# A nanobody against a Salmonella autotransporter repeat protein

The target is the autotransporter-associated beta strand repeat-containing protein of Salmonella enterica.

Target sequence: ACGGDGTALIKQGAGTLILNAENTYTGGTLISGGTLVATSVEALGSGDVTDNAVLELNTGGTFDNAISGSGQVVKSGDKTLTLSGANSYTGGTTISGGTLVASNVEALGSGDIDNYASLQLNASGQ

Starting nanobody, numbered sequentially along the chain: QVQLAESGGGLVQAGGSLRLSCAASGRTSSLLIMGWFRQAPGKERDFVAGIYIASGSIYYADSVKGRFTITRDNYKNTLYLQMDSLKPEDTAVYYCKGLYLADDGRNARNVWGQGTLVTVSS

Computed backbone of the complex, before any changes:
Amino acid sequence: ACGGDGTALIKQGAGTLILNAENTYTGGTLISGGTLVATSVEALGSGDVTDNAVLELNTGGTFDNAISGSGQVVKSGDKTLTLSGANSYTGGTTISGGTLVASNVEALGSGDIDNYASLQLNASGQ
Amino acid sequence: QVQLAESGGGLVQAGGSLRLSCAASGRTSSLLIMGWFRQAPGKERDFVAGIYIASGSIYYADSVKGRFTITRDNYKNTLYLQMDSLKPEDTAVYYCKGLYLADDGRNARNVWGQGTLVTVSS
Repeated sequence: ACGGDGTALIKQGAGTLILNAENTYTGGTLISGGTLVATSVEALGSGDVTDNAVLELNTGGTFDNAISGSGQVVKSGDKTLTLSGANSYTGGTTISGGTLVASNVEALGSGDIDNYASLQLNASGQ
Repeated sequence: QVQLAESGGGLVQAGGSLRLSCAASGRTSSLLIMGWFRQAPGKERDFVAGIYIASGSIYYADSVKGRFTITRDNYKNTLYLQMDSLKPEDTAVYYCKGLYLADDGRNARNVWGQGTLVTVSS
């Protein structure tokens, strides 16, 4: 819906951008190249994430921004992260550290899962 | 290593019902999640309903809650989608999807069926 009037974040180019702080922007995040690393579940504000490249979540907690697009999601770091939304990204999920908890059947999108650490598939009732 | 085959699609009048079947074969004990997706012409493939195999917990997209029911026959390794009160906007190719545990015991892989067409006429 048209509703957000806040600033959006656009990550382009082949490099890595690391967001180490909590952010409050509401216009969403577009990742069109390289890697965007969030080190807090609040690093990407409140808007949706369109991930067409690599979104790396190096944090614990609950990440509830909706993730869509053709890109992949990487869970890194030693902490436990919960993905709780219905996500639609198709590039797959890689778990390189800690524990990733999927709290519904769509929490990890529709792609394959490459697990080098720990994965929990936890259902929550409707 | 897991194969999925859908059946049950067809043409139905608005307000009518259809039941889709998805038969799983191969290494079916490795299945973690089964579900239904649909793709209308010119649209992206959307989630419809899904089930965690071990727990039996079921999820529905908001657009189908109260009209569609997912069930599973463990003996036949078959997932069903009962579609009631069908609307023209339910017209789509319906795909069965499975997430299964790979042979290494740690990775998970997706498998899709070939799809079955559901057309709801007004």

Every structure and binding outcome here comes from computation rather than experiment.

## CDR1 and the CDR3 strand contacts

With I33V, the binder likely ranks below the parent, here the starting design. I33, in CDR1, packs against target V105. Valine is one carbon shorter and may fill that space less well, but the variant has no reliable modelled pose to confirm this.

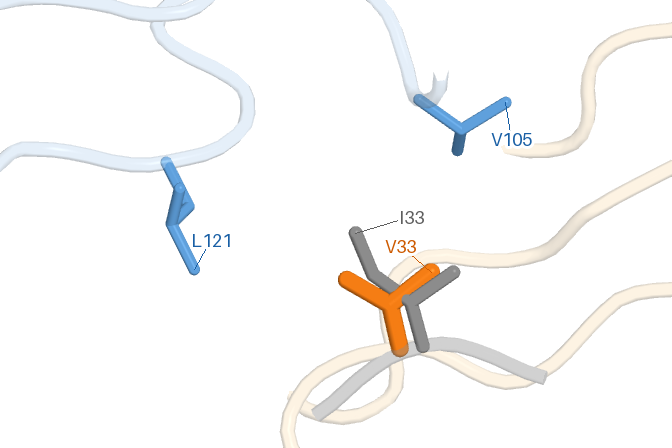
Binder edit I33V near target V105 and L121, with the old side chain gray, the new one orange and target residues blue. In every panel, a dashed line is a polar contact in that particular model; the text goes by what most predictions agree on, which may be fewer bonds.

It would seem that I33M, I51Y and N107Y together leave predicted affinity much lower. In the parent, I33 rests on target V105, I51 in CDR2 grazes it, and N107 in CDR3 hydrogen-bonds to the backbone of target N115. Tyrosine adds considerable bulk at the latter two sites, but no convincing complex emerges and no single edit can be blamed.

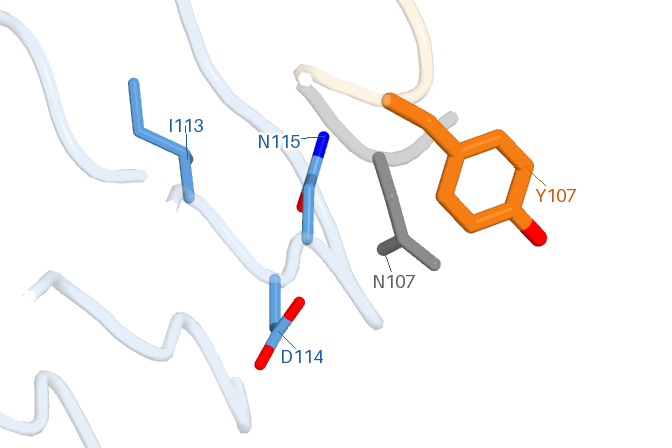
Binder edit N107Y near target I113, D114 and N115.

A108L, evaluated alone, hurts predicted binding. A108 in CDR3 packs on target I113, a strand residue, and forms a backbone-to-backbone hydrogen bond with it. Leucine could in principle do both, and the uncertain pose leaves the loss unexplained.

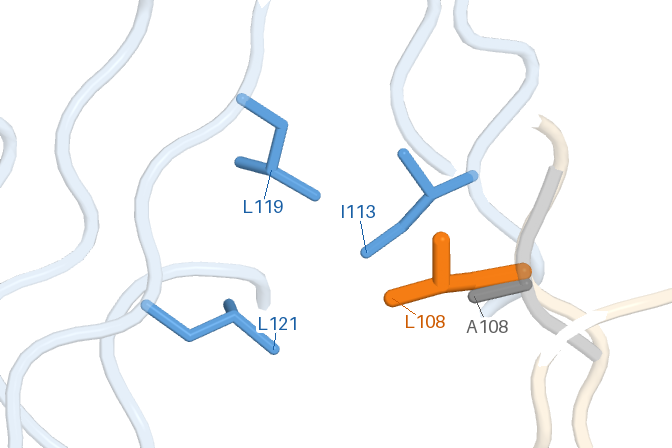
Binder edit A108L near target I113, L119 and L121.

## CDR2 and CDR3 along the hydrophobic patch

With Y52F, S57V and A108L, the binder likely ranks above the parent. In CDR2, F52 gives up tyrosine's hydrogen bonds to the backbone of target A102 and N104, and its contact with A123, but still packs on N104, V105, L121 and N122. Where S57 only brushed target A123, V57 packs on N122.

L108 keeps alanine's contacts with target I113 and also reaches L119, while binder L99 now packs on I113. Fuller nonpolar packing plausibly explains the gain. Since A108L alone ranks lower, its effect appears to depend on its companions. This variant becomes the parent.

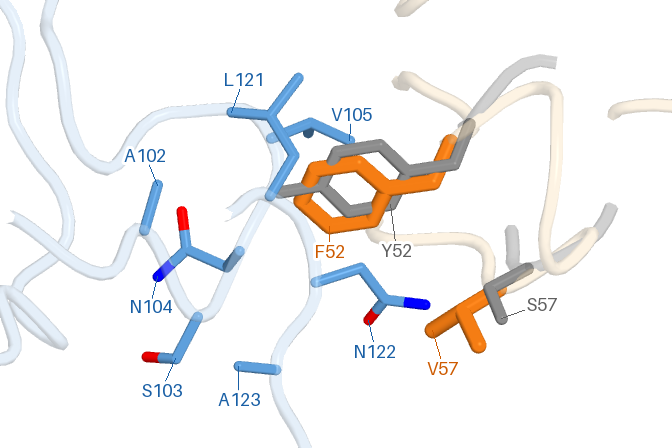
Binder edits Y52F and S57V near target N104, V105, L121, N122 and A123.

It would seem that G50S, F52M and L99M leave predicted affinity far lower. The parent's G50 lies at the edge of target V105, F52 covers V105 and its neighbours, and L99 meets target I113. Serine may crowd the glycine site, and flexible methionines may pack less firmly, though the model cannot place this variant reliably.

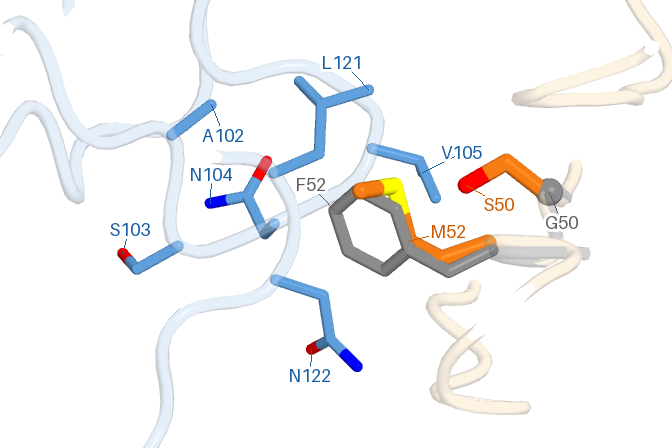
Binder edits F52M and G50S, overlaid on the parent's pose, near target N104, V105, L121 and N122.

Evaluated together, R106Y, L108R and N110L hurt predicted binding badly. In the parent's CDR3, R106 hydrogen-bonds to target N115 and packs on Y116, L108 sits against target I113 and L119, and N110 hydrogen-bonds to target S110, G111 and D112. No dependable pose results. Putting charge on a hydrophobic patch and leucine in a polar network are both plausible causes.

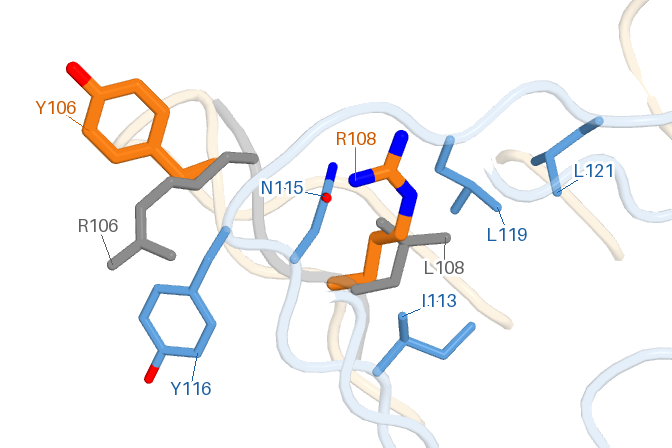
Binder edits L108R and R106Y, overlaid on the parent's pose, near target I113, N115, Y116 and L119.

With G50F, the binder likely ranks far below the parent. G50 makes only glancing contact with target V105, and the variant finds no trustworthy pose. A light contact need not mean spare room: the ring may collide with the target or disturb the binder's own CDR2.

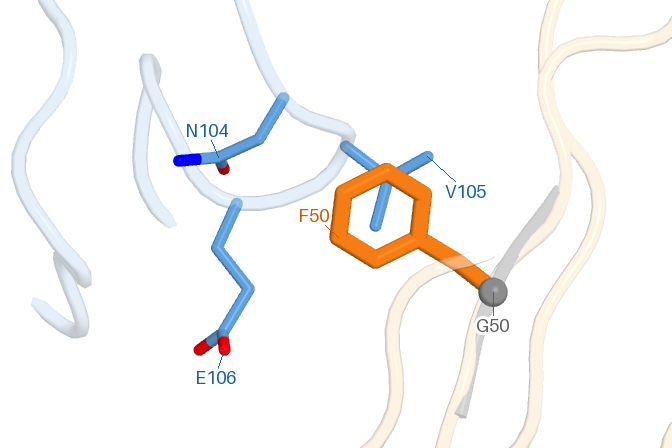
Binder edit G50F, overlaid on the parent's pose, near target N104, V105 and E106.

## The rim of the interface

It would seem that L32D leaves predicted affinity higher. This CDR1 position packs on target L121 both before and after, and aspartate gains no hydrogen bond or salt bridge, so the contacts do not explain the improvement. D32 is carried forward in the new parent.

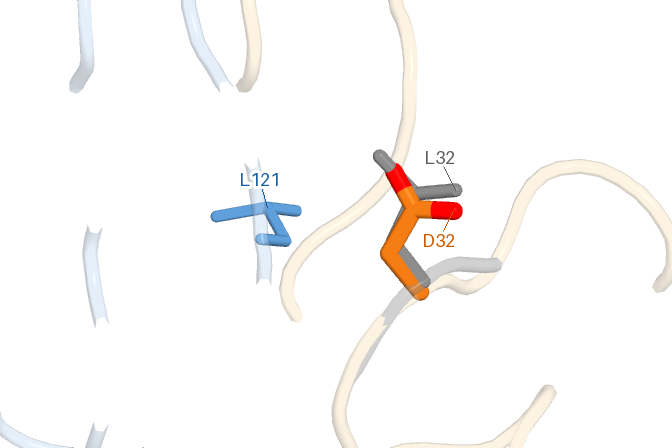
Binder edit L32D beside target L121.

The combination of Y59T, K97Q and R106T helps predicted binding. In CDR2, Y59 packs on target N104 and V105 and hydrogen-bonds to the backbone of S103. The smaller T59 both packs on target V105 and bonds to its backbone, a pairing suited to threonine's methyl and hydroxyl groups.

In CDR3, Q97 only skims target S110, much as lysine skimmed that loop. T106 loses arginine's hydrogen bond to target N115 and its packing on Y116. Binder I33 and F37 also lose their packing on target V105 and E106, respectively. The gain despite these losses cannot be assigned to one edit, and all three pass into the new parent.

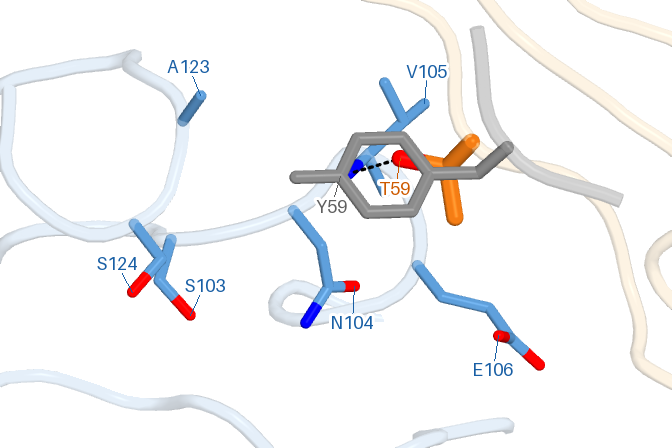
Binder edit Y59T near target S103, N104, V105 and E106.

## The target loops around V105 and S110

With T59I, N107T and N110Q, the binder likely ranks far below the parent. The parent's residues hydrogen-bond to target V105, N115, and S110 and D112, respectively. Isoleucine removes a hydroxyl, while the other edits change the reach of a polar group. Disrupted hydrogen bonding is a reasonable inference, although the variant's pose is unresolved.

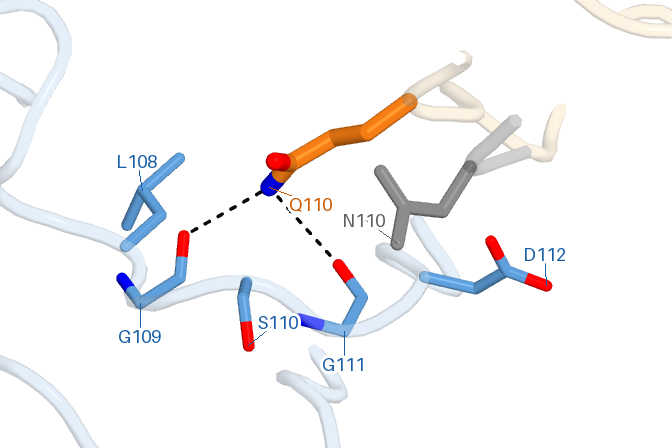
Binder edit N110Q near target S110, G111 and D112.

It would seem that F52L, L99V and R109Y leave predicted affinity much lower. The first two shrink side chains that pack around target V105 and I113. The third removes the charge with which binder R109 forms salt bridges to target D112 and D114. Any of these could matter, and no credible pose is available to inspect.

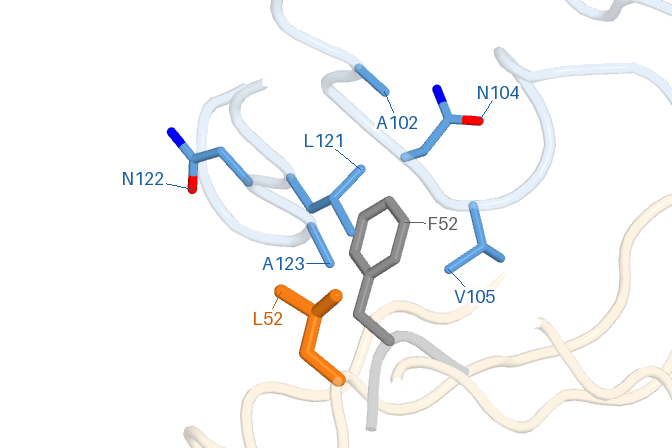
Binder edit F52L near target N104, V105, L121 and N122.

G50L, evaluated alone, sharply hurts predicted binding. Leucine replaces the glycine bordering target V105, and the complex again cannot be modelled with confidence. Together with G50F, this suggests little room for a side chain here.

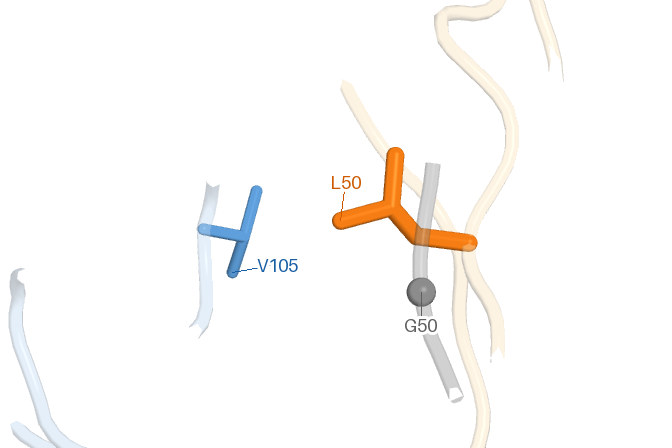
Binder edit G50L beside target V105.

With I33S, T106A and N110Y, the binder likely ranks below the parent. I33, which by now packs on target L121, gives way to a serine with no consistent target contact. Binder position 106 remains marginal to target N115.

Y110 trades asparagine's hydrogen bonds with target S110 and D112 for one to the backbone of G109, plus packing on S110 and G111. Binder F37 also loses contact with target S110. The new contacts apparently do not repay the losses.

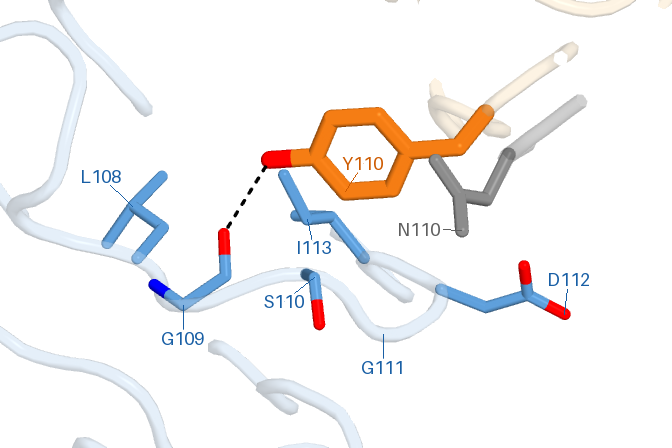
Binder edit N110Y near target G109, S110, G111 and D112.

## CDR2 over target V105 and L121

It would seem that F52I leaves predicted affinity lower. Isoleucine still packs on target V105 and L121 but no longer meets N104 or N122, and binder L99 loses its packing on target I113. This single edit suggests that the breadth of the ring matters as well as its hydrophobicity.

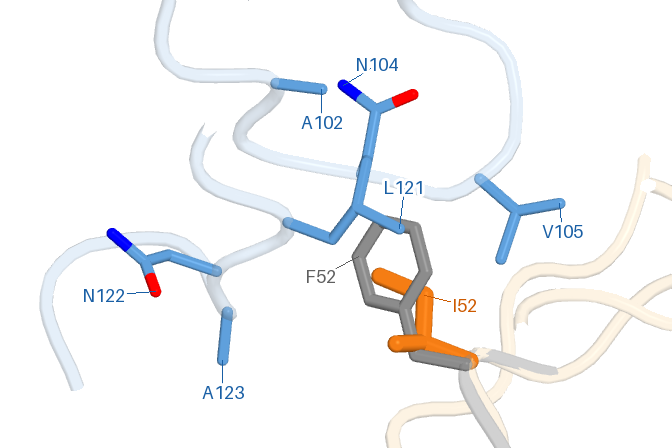
Binder edit F52I near target N104, V105, L121 and N122.

Evaluated together, I51F, F52Y and T106H neither help nor hurt predicted binding appreciably. Y52 keeps the ring's packing, extends it to target A123 and restores hydrogen bonds to the backbone of A102 and N104. F51 and H106 remain peripheral to target V105 and N115, while binder L99 loses contact with target I113. Gains and losses may cancel, and the parent stays.

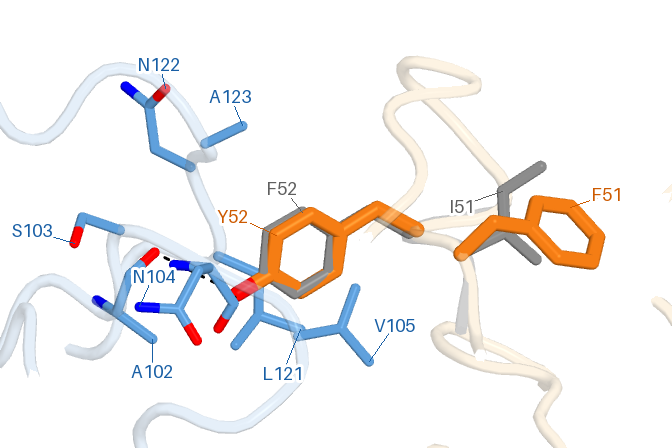
Binder edits F52Y and I51F near target A102, N104, V105, L121 and A123.

With G50R, I51L and T106L, the binder likely ranks far below the parent. The original residues only graze target V105 or N115, and the variant has no well-defined pose. Given the other results at binder position 50, arginine is the leading suspect, though it is not isolated.

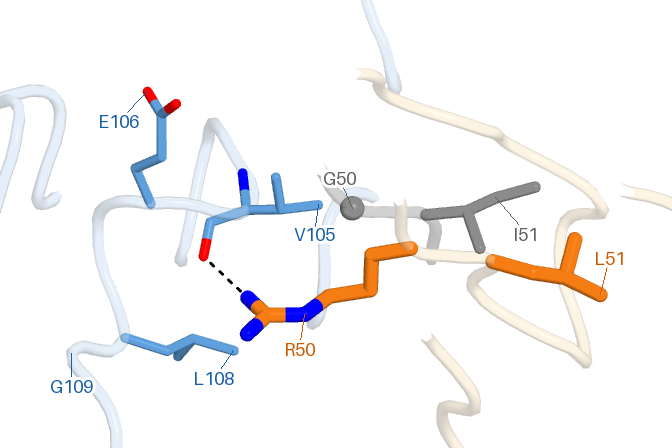
Binder edits G50R and I51L near target V105, E106, L108 and G109.

## What this target wants from a binder

The best design carries L32D, Y52F, S57V, Y59T, K97Q, R106T and A108L. It is predicted to bind far better than the start, with moderate confidence in the modelled interface.

Final sequence: QVQLAESGGGLVQAGGSLRLSCAASGRTSSLDIMGWFRQAPGKERDFVAGIFIASGVITYADSVKGRFTITRDNYKNTLYLQMDSLKPEDTAVYYCQGLYLADDGTNLRNVWGQGTLVTVSS

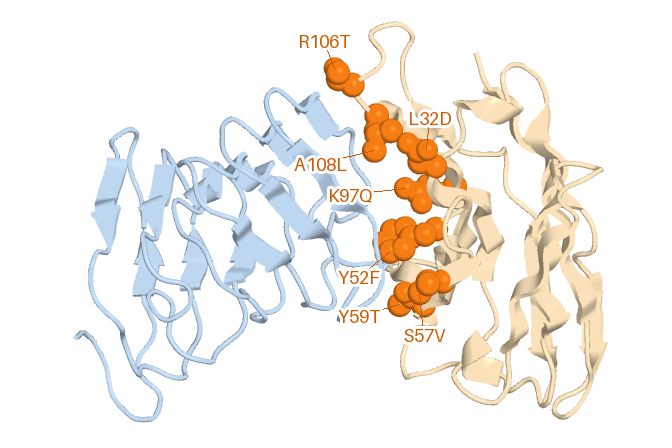
The final complex, with the target pale blue, the binder pale orange and side chains that differ from the start as orange spheres.

The predictions favor nonpolar cover for target V105, L121 and I113. That means an aromatic ring, phenylalanine or tyrosine, at binder position 52, isoleucine at 33, and leucine at 99 and 108, the last supported only alongside Y52F and S57V. Binder framework residues add packing, F47 on target V105 and E106, and F37 and W112 on target S110.

Around this packing, they favor polar partners. Binder T59 and N107 bond to the backbone of target V105 and N115, N110 to target S110 and D112, and the positive R109 pairs with target D112 and D114. The evidence for these comes from combined edits, so their individual worth is uncertain. Aspartate is favored over leucine at binder position 32, for reasons that remain unclear.

The predictions argue against replacing binder G50, shrinking I33, exchanging the ring at 52 for an aliphatic side chain, or disturbing the polar contacts of N107, R109 and N110.